The starting design is a nanobody whose three CDR loops sit against the strands of an RHS repeat protein from Leptospira, possibly a single domain of it.

Target: MIQNIYNEEKKQIASTKFEYDGKGKLLTRTNVQGEQERKNQLNYGSKSQLQSFTFHVKQNNKWELQKTHELIYK

Starting design: QVQLVESGGGLVRPGGSLRLSCAASGSTVAFYDMGWYRQAPGKQRELVARIYVDGYTDYADSVKGRFTISRDNAKNAVYLQMNSLKPEDTAVYYCNAEPLDPRGPSYWGQGTQVTVSS

Modelled complex:
């Protein structure tokens, strides 16, 4: 699934791609904004419970991990 | 599910500044791309600024260098700092929350009026 984002002059300023697993869970969100490409990965544990987000930026044509956001459940 | 309430609008002279706040309840803003949109009379609603879950931002060309979007996940709030205001910035400003999964619902506030006039 792809979403395109436009400015007031109808010029595309960003594009977001969504990738799902075979069960329909969101796995990856990739955003292209100008020359910048970013990826958010959703990591699931048992029972399809979201465990973390990982944030990546494409640098020198390679994905580089920037941050991990861990989710804590009680 | 998510409720958004804007505040901080008002009347200001050209060249002035305002800071808009968006208070969220019902869910954490940390799981949403947050945005500010505006609508002037007779015009379509337009994106002003967006801040993604990873902290990256988008701005409309007409506000770049003058407006700054920020989020505070601990306070469950989003802000729009508006500097060097111009009459063409006059509009109702809306806070928006977009889910990570685009198949989920979007949420909107009721809006706050910003008027830039002599």
């Amino acid at each position: 699934m792809i979403q395109n984002i436009y400015n007031e002059e109808k010029k595309q300023i960003a594009s977001t791609k969504f990738e799902y697993d075979g069960k329909g869970k969101l796995l990856t969100r990739t955003n292209v904004q100008g020359e910048q490409e970013r990826k958010n990965q959703l990591n699931y544990g048992s029972k399809s419970q979201l465990q973390s987000f990982t944030f990546h930026v494409k640098q020198n044509n390679k994905w580089e991990l920037q941050k991990t956001h861990e989710l804590i459940y009680k | 599910q998510v409720q958004l309430v804007e505040s901080g609008g008002g009347l200001v002279r050209p060249g002035g500044s305002l800071r808009l706040s968006c208070a969220a309840s019902g869910s954490t803003v940390a799981f949403y791309d947050m945005g500010w949109y505006r609508q002037a009379p007779g015009k379509q609603r337009e994106l002003v600024a967006r801040i993604y879950v990873d902290g990256y931002t988008d701005y409309a060309d007409s506000v770049k260098g003058r407006f700054t979007i920020s989020r505070d996940n601990a306070k469950n709030a989003v802000y729009l700092q508006m500097n060097s205001l111009k009459p063409e910035d006059t509009a109702v400003y809306y806070c928006n929350a977009e889910p990570l999964d685009p198949r989920g619902p979007s949420y909107w506030g009721q809006g706050t009026q910003v008027t830039v006039s002599s």

All structures and binding effects here are computed, not measured. Numbering is sequential along each chain and follows no antibody scheme.

The binder's Asp33 and Asp54 form salt bridges with target Arg29 and Arg38, respectively. Its Phe31 and Leu100 rest on target Phe53, while Asp101, Pro102 and Arg103 in CDR3 cover the area around target Phe18 and Tyr20. Each candidate is built on the current lead, initially this design, and compared with it.

Our model suggests that glutamine in place of Asp54, in CDR2, hinders recognition of the target. Besides its salt bridge, the aspartate hydrogen-bonds to target Asn40 and touches Phe55. The candidate has no reliable pose, so blaming the lost charge is an inference.

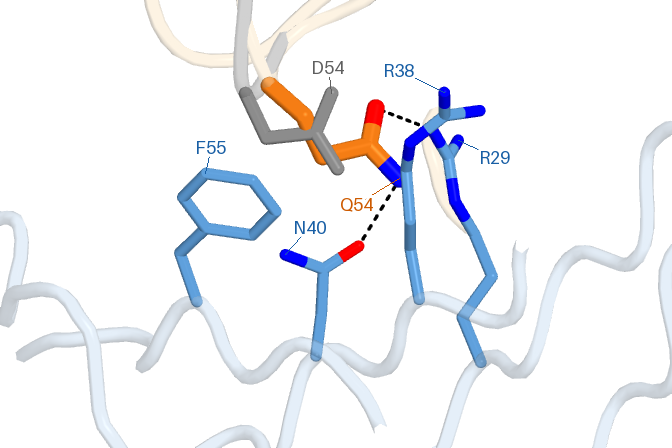
Glutamine (orange) in place of Asp54 (gray), with target Arg38, Asn40 and Phe55 (blue). Throughout, dashed lines are the polar contacts of just the one model drawn; a bond that most other predictions lack is treated as absent in the text.

Modeled next are leucine in place of Asp33, glutamate in place of Asp54 and phenylalanine in place of Tyr56, which together appear to impair binding. The binder shifts, and the glutamate hydrogen-bonds to target His69. Both salt bridges disappear, probably outweighing the new hydrogen bonds.

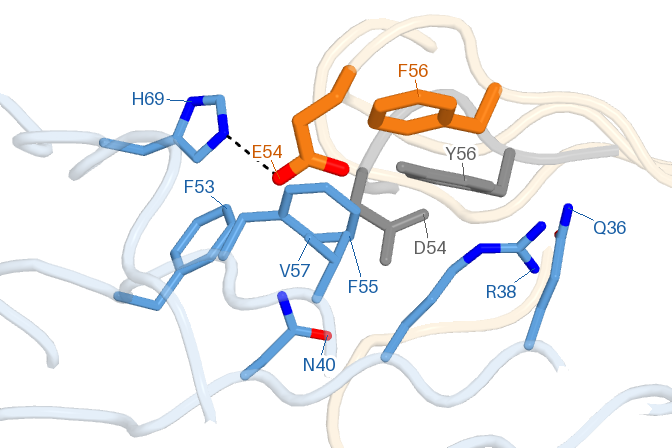
Glutamate in place of Asp54 and phenylalanine in place of Tyr56, with target Arg38, Phe55 and His69.

Aspartate in place of Ala30, glutamate in place of Asp54 and phenylalanine in place of Leu100 likely make a looser binder. Position 30 stays out of steady contact, and the new ring touches more of the target. The longer acid pairs with target Arg29 instead of Arg38, suggesting that charge alone is not enough.

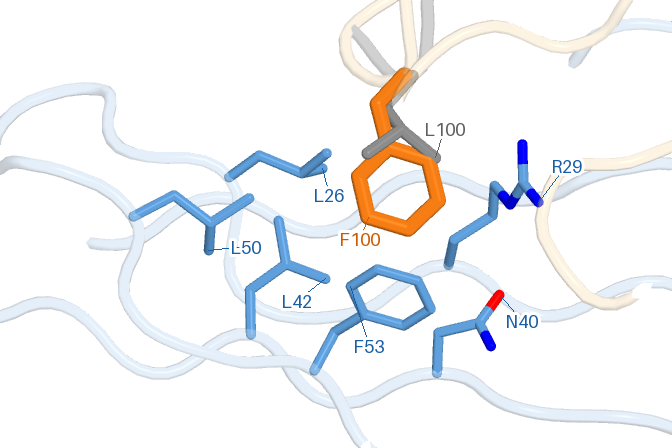
Phenylalanine in place of Leu100, with target Arg29, Leu42 and Phe53.

Engineered into CDR3, phenylalanine in place of Arg103 is predicted to loosen binding. The ring still meets target Tyr20 but cannot donate arginine's hydrogen bond to the Gly24 backbone. Binder Asp54 also loses its bond to target Asn40.

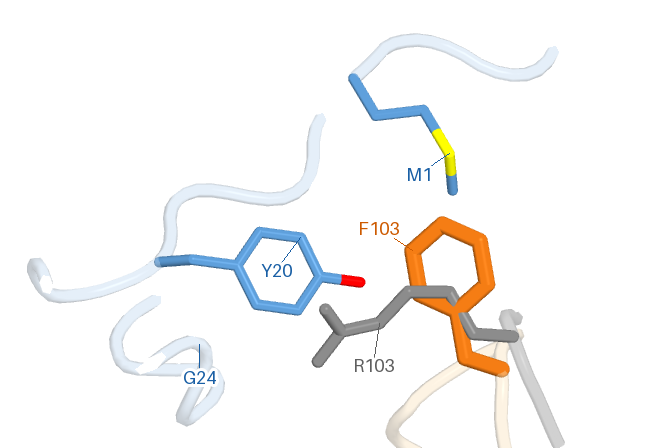
Phenylalanine in place of Arg103, with target Met1, Tyr20 and Gly24.

A look at tyrosine in place of Asp54 and phenylalanine in place of Tyr56 shows impaired binding in the model. No dependable pose emerges, but the edits remove the acid that pairs with target Arg38.

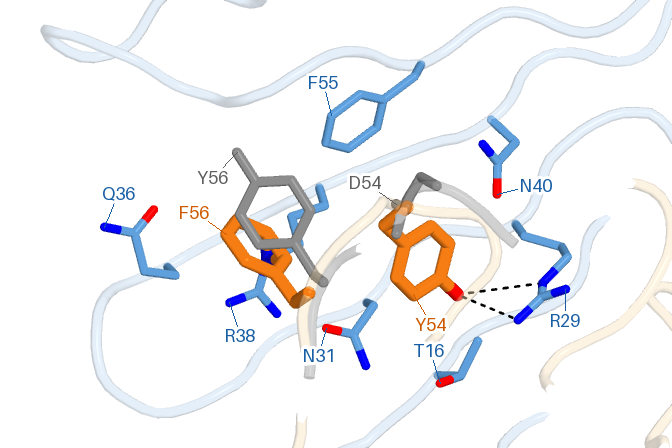
Tyrosine in place of Asp54 and phenylalanine in place of Tyr56, with target Gln36 and Arg38.

For leucine in place of Tyr52, proline in place of Asp54 and aspartate in place of Tyr56, the predicted outcome is a large loss of affinity. The new contacts are uncertain. Proline may distort CDR2, which also gives up the ring lying against target Gln36, Arg38 and Val57.

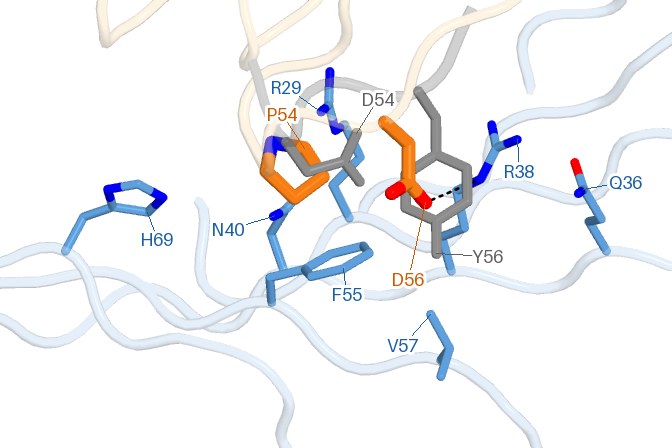
Proline in place of Asp54 and aspartate in place of Tyr56, with target Arg38 and Val57.

Our model suggests that glycine in place of Leu100 greatly enhances recognition. Leucine's contact with target Phe53 gives way to a hydrogen bond from the binder's backbone to target Arg29. Binder Phe31 leaves target Leu71 for Leu26, Arg29 and Leu42. Shedding the side chain plausibly lets the loops settle closer. This candidate becomes the current lead.

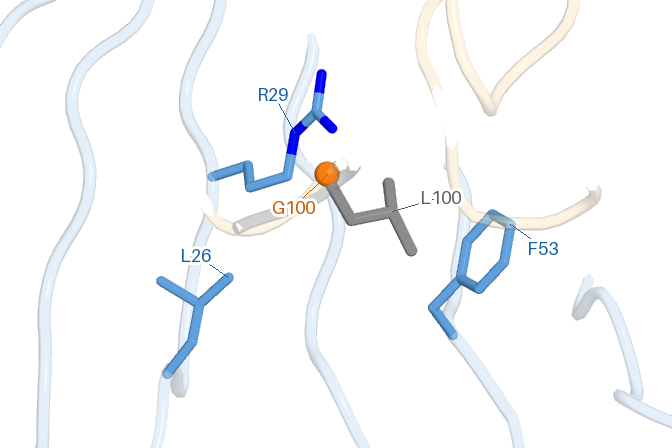
Glycine in place of Leu100, with target Leu26, Arg29 and Phe53.

Modeled together, isoleucine in place of Thr28, isoleucine in place of Val53 and leucine in place of Asp58 appear to enhance binding. Ile28 grazes target Tyr73, and Ile53 reaches target Asn40 as well as Arg29 and Phe53. Leu58 trades a hydrogen bond to target Gln33 for broader packing across Ile5, Ile13 and Gln33. Added nonpolar contact may explain the gain, and all three edits carry forward.

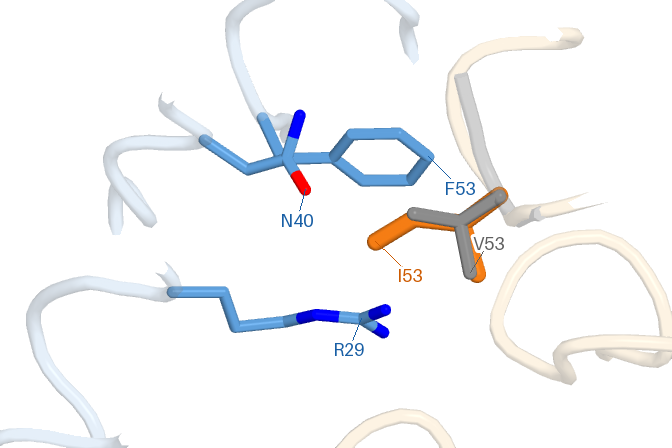
Isoleucine in place of Val53, with target Arg29, Asn40 and Phe53.

Asparagine in place of Asp54 likely makes a far looser binder. The amide still touches target Arg38, but the salt bridge and the contacts with Asn40 and Phe55 are gone. Since size hardly changes, this single edit points to the importance of the charge.

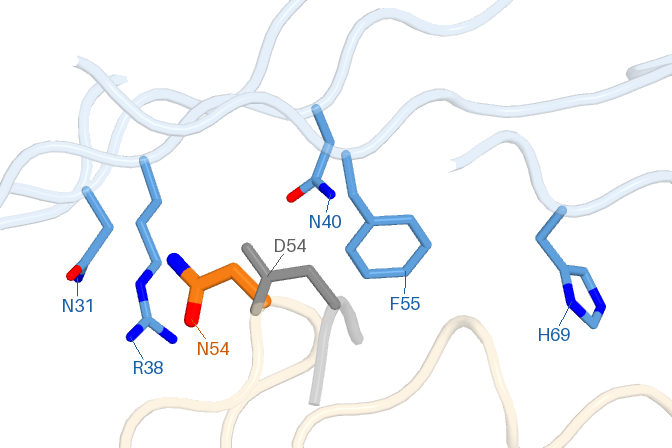
Asparagine in place of Asp54, with target Arg38, Asn40 and Phe55.

Built into the current lead, tyrosine in place of Phe31, phenylalanine in place of Ile53 and glycine in place of Asp54 are predicted to loosen binding sharply. The ring at 53 takes over target Leu42 from position 31 and the backbone bond to target Arg29 from Gly100. That apparently cannot offset the missing salt bridge to target Arg38.

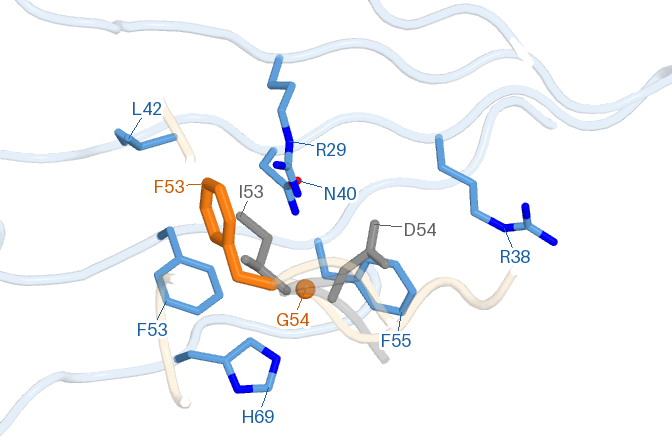
Phenylalanine in place of Ile53 and glycine in place of Asp54, with target Arg29, Arg38 and Leu42.

A look at serine in place of Ile53 and phenylalanine in place of Asp54 shows severely impaired binding in the model. The candidate cannot be placed reliably, though losing both a nonpolar contact and the neighboring acid is a plausible cause.

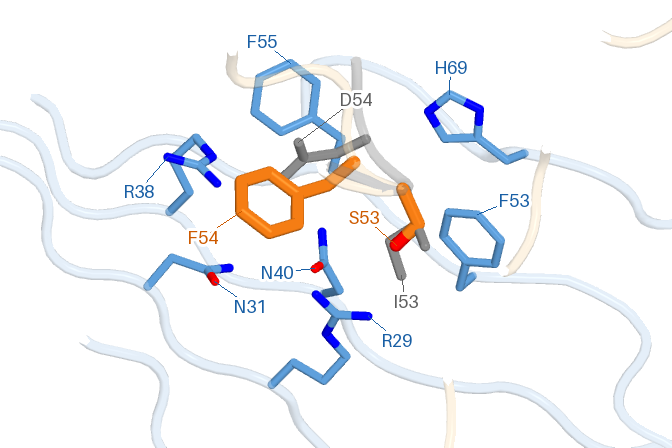
Serine in place of Ile53 and phenylalanine in place of Asp54, overlaid on the earlier pose, with target Arg29 and Arg38.

For threonine in place of Ser27, arginine in place of Leu58 and tyrosine in place of Pro102, the prediction is a large loss of affinity, with the pose unresolved. Ser27 has no lasting contact to lose. Arginine may suit target Ile5 and Ile13 poorly, and tyrosine may not fit proline's spot against target Met1, Gln3 and Phe18.

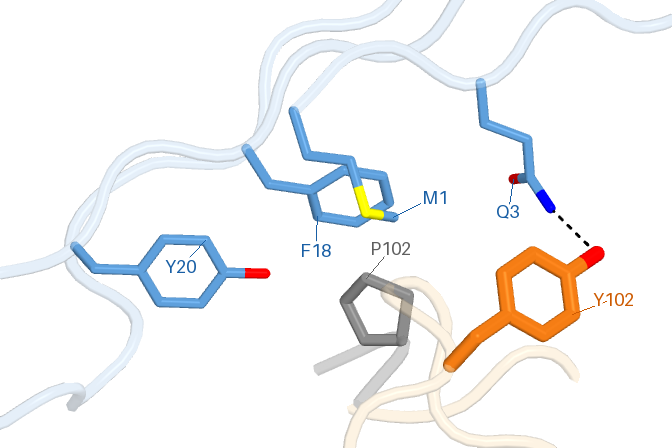
Tyrosine in place of Pro102, with target Met1, Gln3 and Phe18.

Our model suggests that leucines in place of Thr57 and Asp101 greatly hinder recognition. Position 57 keeps its backbone bond to target Gln33. Suspicion falls more on position 101, which abandons its hydrogen bond to target Tyr20 and moves from Leu26 to Leu42 and Phe53, perhaps displacing binder Phe31.

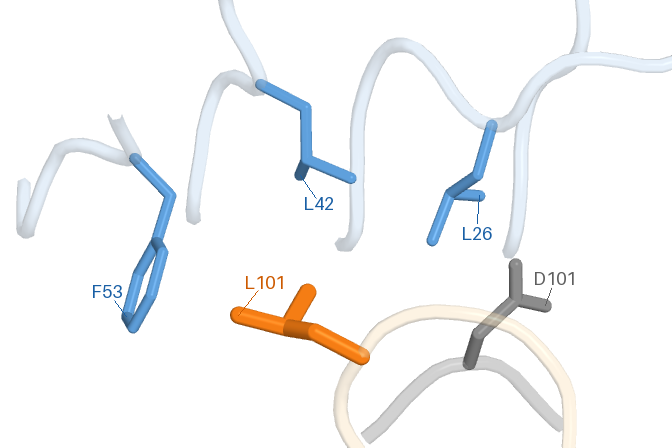
Leucine in place of Asp101, the old binder overlaid on the new pose, with target Leu26, Leu42 and Phe53.

Modeled here are tryptophan in place of Gly55 and glutamine in place of Tyr56, which appear to enhance binding. Tryptophan lies against target His69, where glycine has no steady partner. Gln56 gives up target Gln33 and Gln36, keeps Arg38 and gains Phe55. CDR2 seems to fit more snugly, and both edits join the current lead.

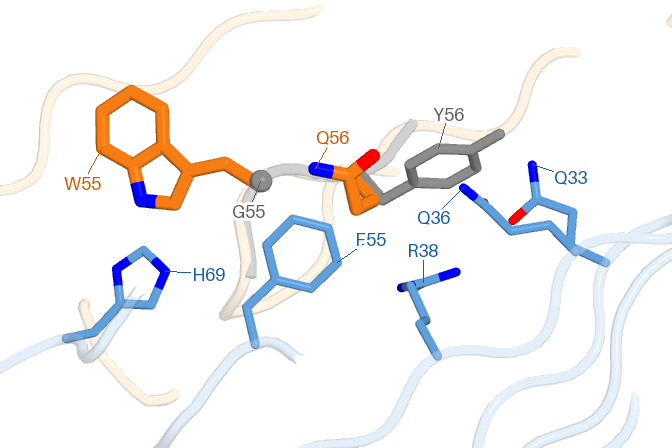
Tryptophan in place of Gly55 and glutamine in place of Tyr56, with target Arg38, Phe55 and His69.

Arginine in place of Asp33, leucine in place of Ile53 and proline in place of Thr57 likely make a much looser binder. The pose shifts, possibly because the reversed charge repels target Arg29. The salt bridge there is lost, as is the backbone bond from position 57 to target Gln33.

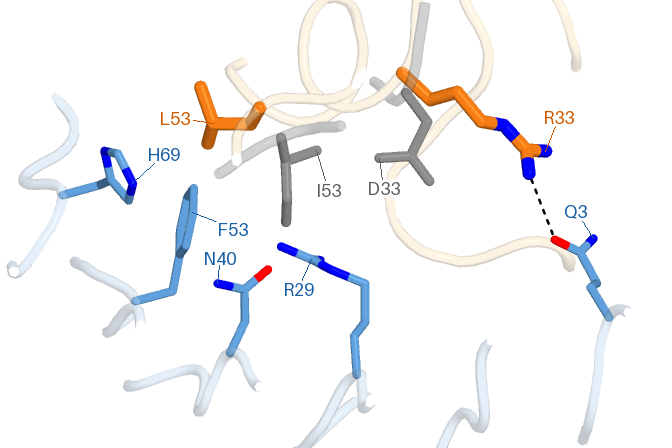
Arginine in place of Asp33 and leucine in place of Ile53, with target Arg29 and Phe53.

Engineered together, glutamate in place of Arg50, leucine in place of Tyr52 and arginine in place of Gly100 are expected to loosen binding greatly. The original residues engage target Ile5, Arg38 and Arg29, respectively. Without a trustworthy pose, crowding and repulsion near Arg29 remain a guess.

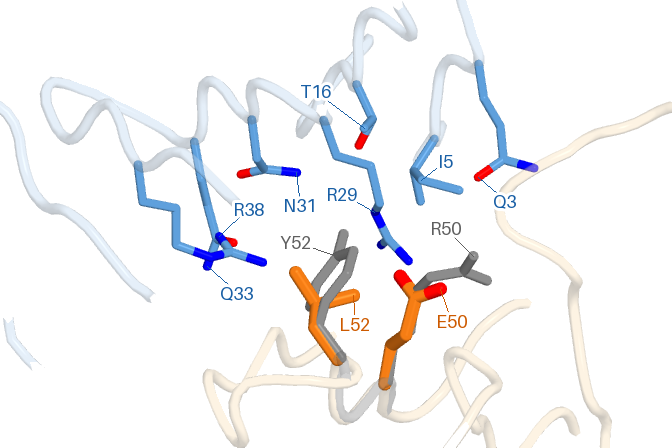
Glutamate in place of Arg50 and leucine in place of Tyr52, overlaid on the earlier pose, with target Ile5 and Arg38.

A look at histidine in place of Phe31 and arginine in place of Pro102 shows much weaker predicted binding. His31 leaves target Leu42, Leu50 and Phe53 for Leu71 and Tyr73, while Arg102 loses target Met1 and Phe18. Both vacated patches are nonpolar and presumably suit polar replacements poorly.

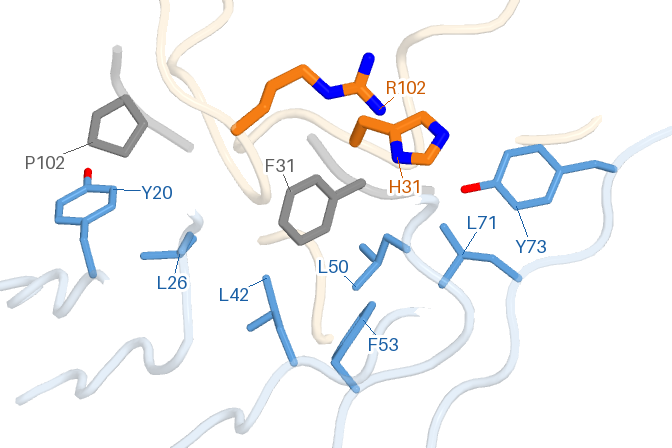
Histidine in place of Phe31 and arginine in place of Pro102, with target Leu42, Phe53 and Tyr73.

For glutamine in place of Phe31, glutamate in place of Asp33 and isoleucine in place of Leu58, the computed outcome is a large loss of affinity. Glu33 keeps the salt bridge, but Ile58 loses target Ile5 and Gln31 rests only on target Leu71. Reduced nonpolar packing is the probable cost.

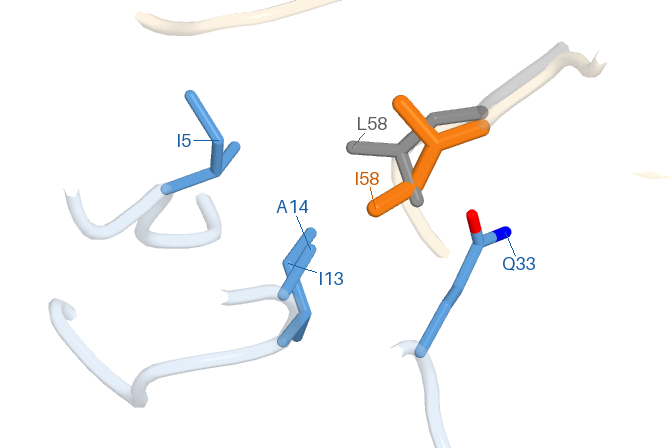
Isoleucine in place of Leu58, with target Ile5, Ile13 and Gln33.

The best design overall carries Ile28, Ile53, Trp55, Gln56, Leu58 and Gly100. Its interface is modeled with confidence, and it is predicted to bind far better than the start.

Final design: QVQLVESGGGLVRPGGSLRLSCAASGSIVAFYDMGWYRQAPGKQRELVARIYIDWQTLYADSVKGRFTISRDNAKNAVYLQMNSLKPEDTAVYYCNAEPGDPRGPSYWGQGTQVTVSS

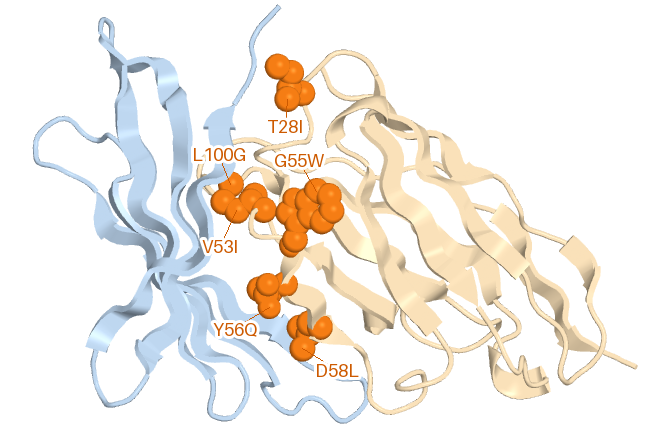
The final complex, with the target pale blue, the binder pale orange and the changed side chains as orange spheres.

The predictions favor a binder with aspartates at 33 and 54 for target Arg29 and Arg38, and with Asp101 and Arg103 hydrogen-bonding to target Tyr20 and Gly24. They also favor nonpolar packing: Phe31 on target Leu42, Leu50 and Phe53, Ile53 on target Phe53, Leu58 on target Ile5 and Ile13, and Pro102 on target Met1 and Phe18. Glycine is preferred at binder position 100, and Trp55 and Gln56 help as a pair. Only binder positions 54, 100 and 103 are tested alone, so the other preferences are less certain. The models argue against replacing Asp54, even conservatively, adding bulk at 100, placing positive charge near the target's arginines, or putting polar side chains on its nonpolar patches.